# Mutating an antibody Fv against a Streptomyces condensation domain-containing protein

Target, a condensation domain-containing protein from Streptomyces: MDGLDQLARHDVVHAALGMHPDGITGLSSSLFSLAIRPAEPSRLHLTVAREALAAARSPLWKSSTRRIVDLPSELPCYLVAGTISVPGIEQPLFQAKVTTAHADGLHFLVLDLTSAALQYLDSYTEIIEAITHTISFSDPEPKPAPPGPPATSRILEVLQ

Starting Fv, with each chain numbered sequentially: VH: QVQLVQSGAEVKKPGASVKVSCKASGYTFTNFAMHWVRQAPGQGLEWMGWISTNGRSTNYTQMFQGRVTMTRDTSISTAYMEVSRLRSDDTAVYYCARWGSGDTDHFGLHVWGKGTTVTVSS VL: QSALTQPPSASGSPGQSVTISCTGTSSDVGDLDIVSWYQQHPGKAPKLMIYEDDERPSGVPDRFSGSKSGNTASLTVSGLQAEDEADYYCSSLLEIYTGVFGGGTKLTVL

Backbone model:
Amino acid sequence: MDGLDQLARHDVVHAALGMHPDGITGLSSSLFSLAIRPAEPSRLHLTVAREALAAARSPLWKSSTRRIVDLPSELPCYLVAGTISVPGIEQPLFQAKVTTAHADGLHFLVLDLTSAALQYLDSYTEIIEAITHTISFSDPEPKPAPPGPPATSRILEVLQ
Amino acid sequence: QVQLVQSGAEVKKPGASVKVSCKASGYTFTNFAMHWVRQAPGQGLEWMGWISTNGRSTNYTQMFQGRVTMTRDTSISTAYMEVSRLRSDDTAVYYCARWGSGDTDHFGLHVWGKGTTVTVSS
Amino acid sequence: QSALTQPPSASGSPGQSVTISCTGTSSDVGDLDIVSWYQQHPGKAPKLMIYEDDERPSGVPDRFSGSKSGNTASLTVSGLQAEDEADYYCSSLLEIYTGVFGGGTKLTVL
Repeated sequence: MDGLDQLARHDVVHAALGMHPDGITGLSSSLFSLAIRPAEPSRLHLTVAREALAAARSPLWKSSTRRIVDLPSELPCYLVAGTISVPGIEQPLFQAKVTTAHADGLHFLVLDLTSAALQYLDSYTEIIEAITHTISFSDPEPKPAPPGPPATSRILEVLQ
Repeated sequence: QVQLVQSGAEVKKPGASVKVSCKASGYTFTNFAMHWVRQAPGQGLEWMGWISTNGRSTNYTQMFQGRVTMTRDTSISTAYMEVSRLRSDDTAVYYCARWGSGDTDHFGLHVWGKGTTVTVSS
Repeated sequence: QSALTQPPSASGSPGQSVTISCTGTSSDVGDLDIVSWYQQHPGKAPKLMIYEDDERPSGVPDRFSGSKSGNTASLTVSGLQAEDEADYYCSSLLEIYTGVFGGGTKLTVL
């Protein structure tokens, strides 16, 4: 099963591959993905917290830092970032994951940035935080009333 | 050393308001949310609500909606909790507590003030 | 009524183990999650003993342990000592940063 099949199985709606200089090899890669998953509306914020804690507790972490991200939308938003050790890959990778609620009240979002280019750790953390803040502009005011059509297309707009 | 220092005991009449302060030291105040918990005499702990790291968000439990205001002043590292229209059953010890530990946001109330006793009597 | 049920009391002799339960009243599937335990001696502020179901803050002895199975969380105090006599509260996450406390358990060391 290739990487695209795995992404589709996890409700990934956008993925991007980056290539950048890497001192020794001359080139490294990064993968960004955005997943949208349904959640029970009455438990959305708890679901986000549970998913964020599960991400932070992955056995793959060699080191990690957790942060709460204050969004303009005031929706719950959790970041975990650090280095992971993946079986079968000899060098450690950088990973940053954001788990947050969608403004539609029906879904939660998972943003994942994984990279072999460890020299850019701070830049990647800034990038995923910026992307997360940009998502808050696709729905300028969350509503408690039943929403219209799903907001999947709006999310693609914030990724440019 | 991490500390939360609360204002002193208050005695109020029904219908009045009380504002309790909680001064933080020993950590970066703006990195952590502040929660408020109360405890009536002989009773258990009751979560009142919280104010976010930058003060932009507050969340109050339903019991306190419309009567509680939580604020913070980052210039003096101090959080405030005000209860209006006090009733006799608001007699309690009021605690401030910091969410998160150390330099990372672990879940839970990791640091507690010593409490402020508020007595509401006619 | 609290959404979390604890026994009102528990007791043990020095050196024994005591387990205090905390049960969610509204769910049979995973709603009791991200559990914390607090110790409170008379006249003192609460102190965090367990967070995130089973983690101990720095300075809490390893004779305090937390676990969660189904809709029930447990605090176990092994090697019971006189200073463990206190009230114990569980807490479970309900919304963003907001939790709910159990009714408390008075632990007596005999």

All structures and binding effects here were predicted by computation, and none was measured.

## Trial 1

The mutations were light Ser27Leu, Glu52Phe and Asp54Pro. Ser27 had grazed target Arg43, and Asp54 had paired with target Arg57. Glu52 had touched target Leu53, made a backbone hydrogen bond to Arg57 and salt-bridged Arg66.

All told, the variant was predicted to bind far more weakly than the start, which remained the working design. No reliable pose emerged, plausibly because two acids facing arginines were gone.

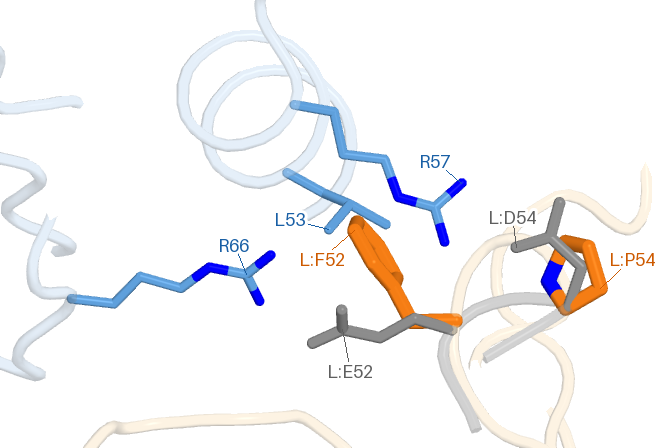
Light Glu52Phe and Asp54Pro overlaid on the earlier pose near target Leu53, Arg57 and Arg66, with old side chains gray, new ones orange and target residues blue. The close-ups each come from a single predicted structure, whose polar contacts are dashed; the text counts only contacts that most of the models share.

## Trial 2

Heavy Ser57Asn came with light Asp31Ser and Glu52Leu. Ser57 had rested against target Glu74, while the two acids had paired with target Arg43 and Arg66, respectively.

Put simply, these mutations made the modelled binder stick far less tightly, and they were dropped. Its placement was uncertain, but neither serine nor leucine could have supplied the lost negative charge.

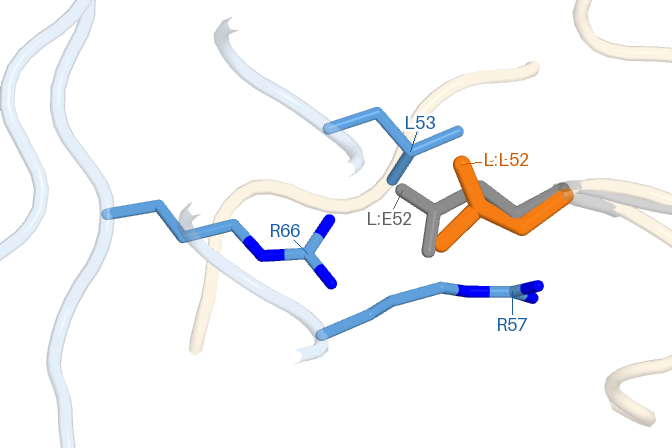
Light Glu52Leu overlaid near target Leu53, Arg57 and Arg66.

## Trial 3

This trial combined heavy Phe107Ile with light Val29Ile and Tyr97Phe. Phe107 had sat against target Ala49 and Tyr78, Val29 had brushed target Arg43, and Tyr97 had contacted target Ile68.

Computed against the working design, the outcome was strongly negative for binding. The rejected variant gave no dependable structure, so blaming the lost ring at heavy 107 was only a guess.

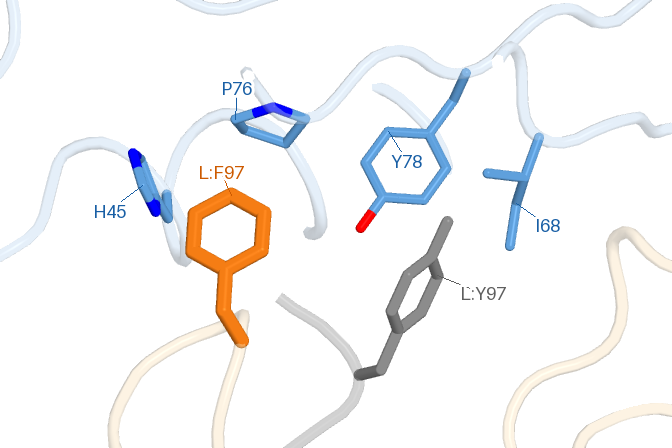
Light Tyr97Phe overlaid near target His45, Ile68, Pro76 and Tyr78.

## Trial 4

Heavy Asp103Pro joined light Glu52Leu and Asp54Arg. Asp103 had skimmed target Thr65, and the light-chain acids had bridged to target Arg66 and Arg57.

The variant probably bound much less strongly, going by the prediction, and was discarded. It could not be placed reliably. Besides removing salt bridges, the mutations may have set a positive charge against target Arg57.

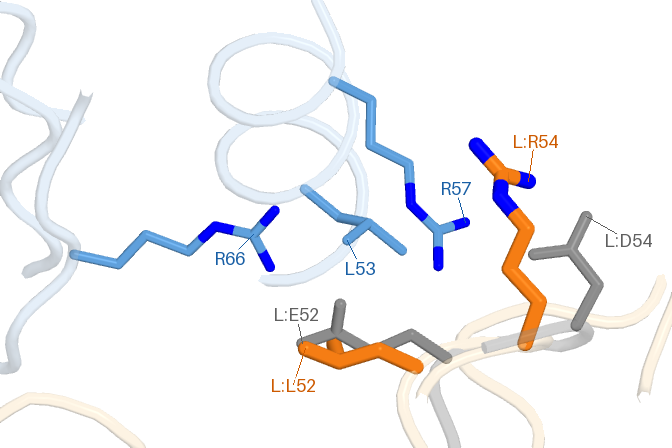
Light Glu52Leu and Asp54Arg with target Leu53, Arg57 and Arg66.

## Trial 5

Next came heavy Asn54His with light Asp33Glu and Leu94Met. Asn54 had touched target Asp70, Asp33 had paired with target Arg50, and Leu94 had grazed target Leu46.

Now, when it came to this set, predicted binding got better, making it the working design. His54 made a backbone hydrogen bond to target Asp70, and Met94 stayed peripheral. Glu33 kept the salt bridge and also reached target Leu46, so its extra methylene may have helped. Heavy Thr104 also settled against target Thr65 and Arg66.

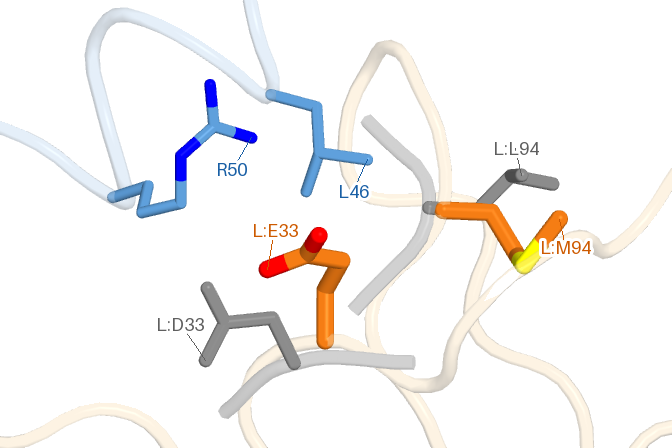
Light Asp33Glu and Leu94Met with target Leu46 and Arg50.

## Trial 6

The light chain received Glu33Tyr, Asp54Gln and Glu95Thr. Glu33 and Asp54 had paired with target Arg50 and Arg57, while Glu95 had hydrogen-bonded to the target backbone from Leu44 to Leu46.

For predicted binding, the combination was detrimental and was not kept. Tyr33 only brushed target Arg50, Gln54 had no lasting contact, and Thr95 just leaned on target His45. The lost salt bridges were a likely cause.

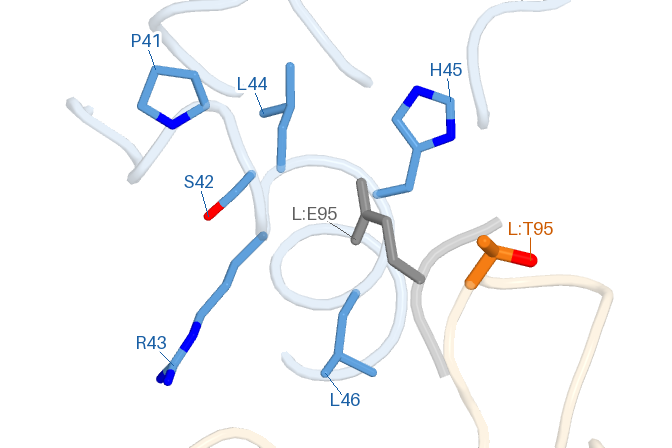
Light Glu95Thr beside target Pro41 through Leu46.

## Trial 7

Heavy Thr104Ile accompanied light Glu33Gln and Glu52Asp. Thr104 had lain against target Thr65 and Arg66, and the glutamates had bridged to target Arg50 and Arg66.

All told, this variant bound more weakly in the model and was set aside. Gln33 lost steady contact, while Ile104 and Asp52 scarcely reached target Arg66. Aspartate kept the charge but was shorter, suggesting that reach mattered too.

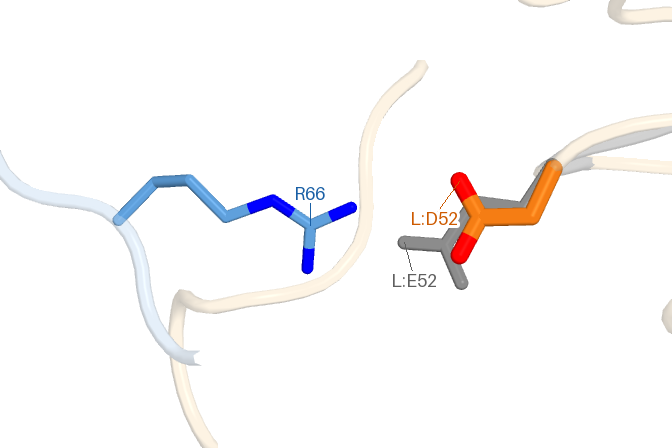
Light Glu52Asp near target Arg66, with the earlier binder overlaid on the new pose.

## Trial 8

Heavy Thr104Asn was tried with light Met94Ile and Tyr97Leu. Thr104 had contacted target Thr65 and Arg66, Met94 had skimmed target Leu46, and Tyr97 by then had no steady partner.

Put simply, the binder was predicted to stick more tightly, and it became the working design. Asn104 hydrogen-bonded to the backbone of target Arg66, while Ile94 remained marginal. Light Leu97 and heavy Trp99 both met target Ile68. A better fit along this target strand may have explained the gain, though no mutation was tested alone.

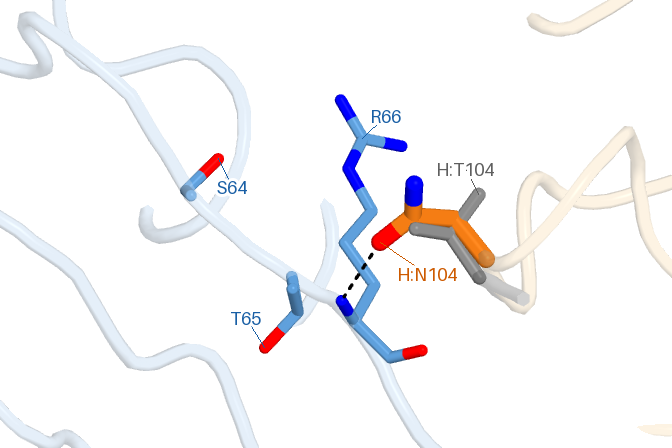
Heavy Thr104Asn with target Ser64, Thr65 and Arg66.

## Trial 9

The mutations were heavy His54Arg and light Leu93Val and Glu95Val. His54 had grazed target Asp70, Leu93 had brushed target Leu46 and Ala49, and Glu95 had rested on target His45.

Computed against the working design, the result was sharply negative for binding, so nothing carried over. All three new residues made only glancing contact. Heavy Trp99 left target Ile68 and heavy Asn104 lost its hydrogen bond, so the damage may have been indirect.

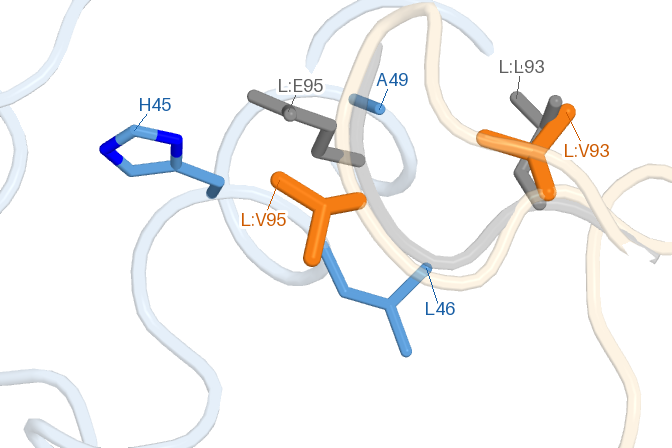
Light Glu95Val and Leu93Val with target His45, Leu46 and Ala49.

## Trial 10

Heavy Ser57Asn and His106Trp came with light Glu52Tyr. Ser57 had touched target Glu74, while His106 and Glu52 had held target Arg66 by a hydrogen bond and a salt bridge, respectively.

As modelled, the variant probably bound far less strongly, and it was rejected. Trp106 spread across target residues including Ala52, Ile68 and Tyr78, but the pose shifted and both polar links to target Arg66 vanished. Broad aromatic contact apparently could not compensate.

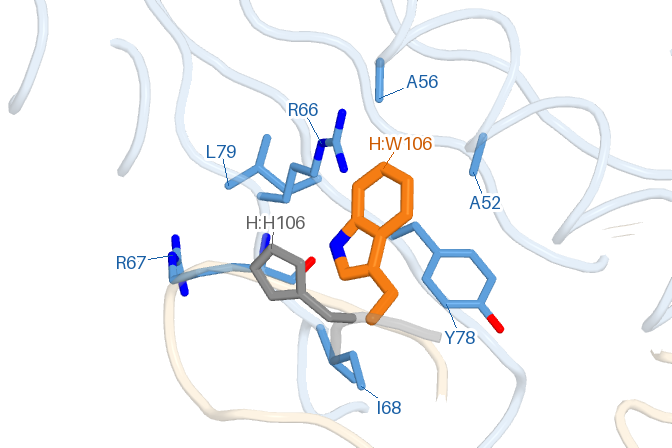
Heavy His106Trp near target Ala52, Arg66, Ile68 and Tyr78, with the earlier binder overlaid.

## Trial 11

This trial combined heavy Thr53Ser and Phe107Trp with light Glu55Gln and Leu97Phe. Thr53 had skimmed target Asp70, and Phe107 had contacted target Ala49, Leu53 and Tyr78. Glu55 had paired with target Arg57, and Leu97 had touched target Ile68.

When it came to these mutations, computed binding got much worse, and the working design stood. Ser53 hydrogen-bonded to target Asp70 and both new rings found packing, but Gln55 hardly reached target Arg57. The lost charge or tryptophan's bulk may have been responsible.

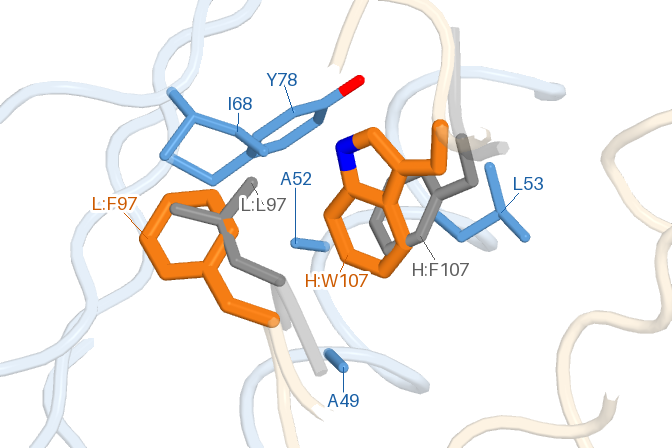
Heavy Phe107Trp and light Leu97Phe with target Ala49, Ala52, Leu53, Ile68 and Tyr78.

## Trial 12

Heavy Trp99Met and Asn104Trp joined light Ile34Tyr. Trp99 had touched target Ile68, Asn104 had bonded to the target Arg66 backbone, and Ile34 had sat against target Ala49 and Leu53.

For predicted binding, the set was severely detrimental and was dropped. No trustworthy pose resulted, though large rings at two close contacts could have crowded the interface.

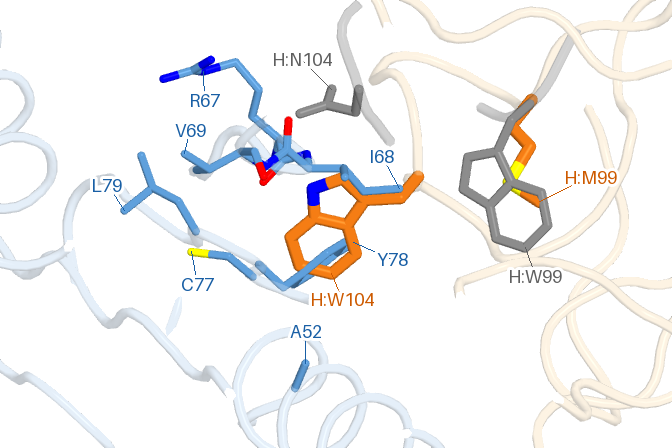
Heavy Asn104Trp and Trp99Met overlaid near target Arg67, Ile68 and Tyr78.

## Trial 13

Heavy Phe32Tyr and Thr53Arg accompanied light Glu95Gly and Leu97Tyr. Phe32 had lacked a steady contact, Thr53 had grazed target Asp70, and Glu95 and Leu97 had touched target His45 and Ile68, respectively.

All told, the variant was predicted to bind more strongly and became the working design. Arg53 hydrogen-bonded to the target Ile68 backbone, despite lying near positively charged target Arg67. Tyr97 kept the contact with target Ile68 and hydrogen-bonded to Asp70. Tyr32 and Gly95 made little or no contact, but light Val29 and Asp31 gained backbone hydrogen bonds to target Arg43. Together, the new bonds perhaps outweighed lost heavy-chain contacts with target Asp70.

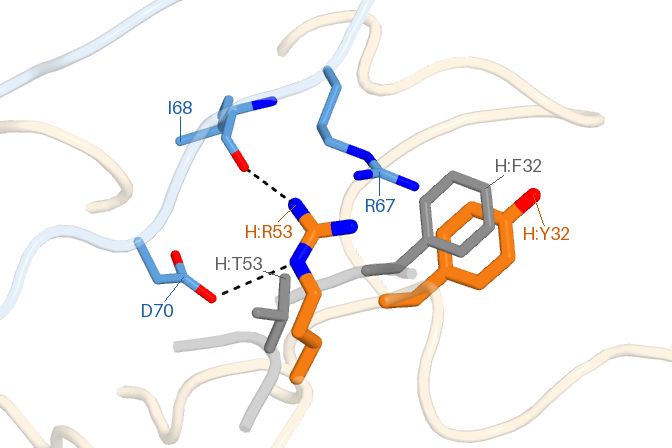
Heavy Thr53Arg and Phe32Tyr with target Arg67, Ile68 and Asp70.

## Trial 14

The mutations were heavy Ser57Arg and Asp105Val with light Leu93Val and Ile94Leu. Asp105 had hydrogen-bonded to the target backbone at Arg66 and Ile68. Leu93 had rested on target Leu46, which Ile94 only brushed, and Ser57 had skimmed target Glu74.

Put simply, the binder was expected to stick far less tightly and was discarded. In a shifted pose, Arg57 and Leu94 of the binder gained hydrogen bonds to the target backbone. Val105 kept its main-chain bond to target Arg66 but lost the bond to target Ile68, a plausible cost of its nonpolar side chain.

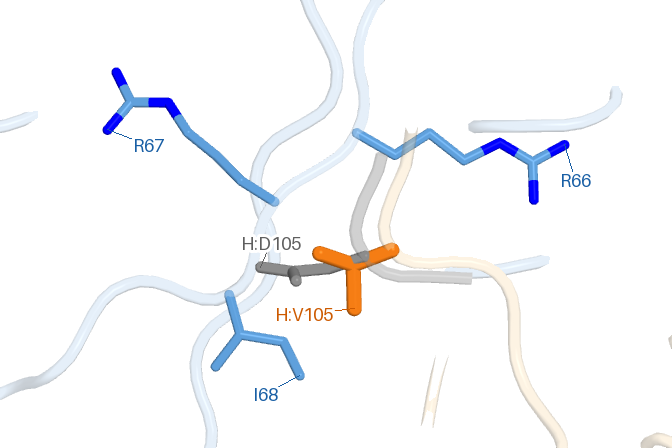
Heavy Asp105Val with target Arg66, Arg67 and Ile68.

## Trial 15

Heavy Trp99Met and Asp103Tyr came with light Ile34Tyr. Trp99 had contacted target Ile68, Asp103 had grazed target Thr65 and Arg66, and Ile34 had nestled against target Ala49, Arg50 and Leu53.

Computed against the working design, the outcome was heavily negative for binding, and the set was rejected. No credible pose emerged. Trial 12 shared Trp99Met and Ile34Tyr, which cast suspicion on both without separating them.

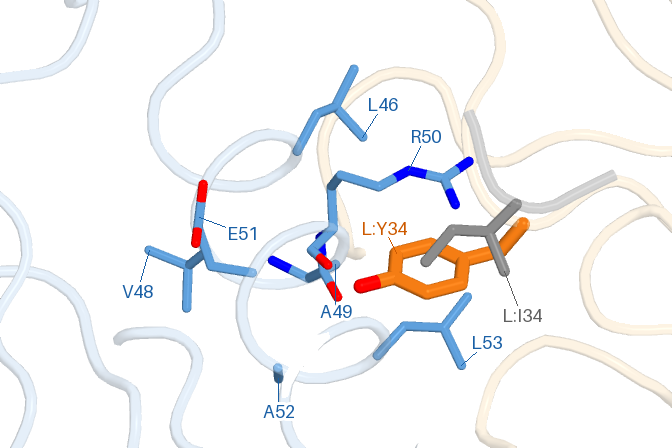
Light Ile34Tyr overlaid near target Leu46, Ala49, Arg50 and Leu53.

## What this target wants from a binder

The best design came from trial 13 and was predicted to bind far better than the start. It carried heavy Phe32Tyr, Thr53Arg, Asn54His and Thr104Asn, plus light Asp33Glu, Leu94Ile and Glu95Gly.

Its sequence: VH: QVQLVQSGAEVKKPGASVKVSCKASGYTFTNYAMHWVRQAPGQGLEWMGWISRHGRSTNYTQMFQGRVTMTRDTSISTAYMEVSRLRSDDTAVYYCARWGSGDNDHFGLHVWGKGTTVTVSS VL: QSALTQPPSASGSPGQSVTISCTGTSSDVGDLEIVSWYQQHPGKAPKLMIYEDDERPSGVPDRFSGSKSGNTASLTVSGLQAEDEADYYCSSLIGIYTGVFGGGTKLTVL

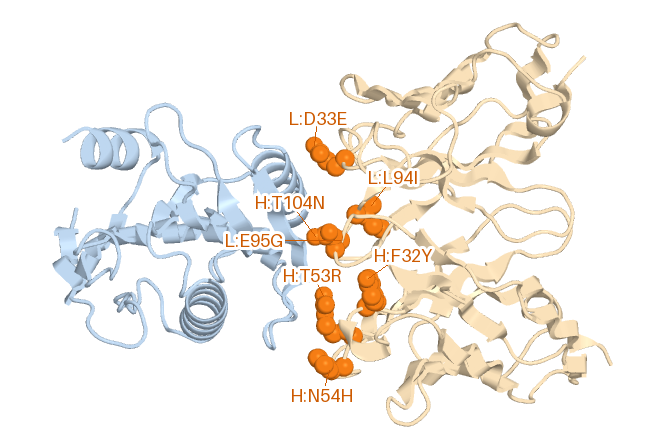
The final complex, with the target pale blue, the binder pale orange and side chains that differ from the start as orange spheres.

Since mutations always came in groups, preferences at single positions remained inferences. The predictions favored light-chain acids facing the target's arginines: Glu33 for Arg43 and Arg50, Asp53 for Arg50, Glu52 for Arg66, and Asp54 and Glu55 for Arg57. Along target Arg66 to Ile68, they favored polar residues that bonded to the backbone, namely heavy Arg53, Asn104 and Asp105, with His106 alongside.

The preferred hydrophobic contacts put light Ile34 and Leu93 on the target helix, heavy Phe107 against target Ala49 and Tyr78, and heavy Trp99 and light Tyr97 on target Ile68. Leucine also appeared acceptable at light 97. The predictions argued against neutralizing the arginine-facing acids, shortening light Glu52, making heavy 104 or 105 nonpolar, or putting larger rings at light 34 or heavy 106 and 107.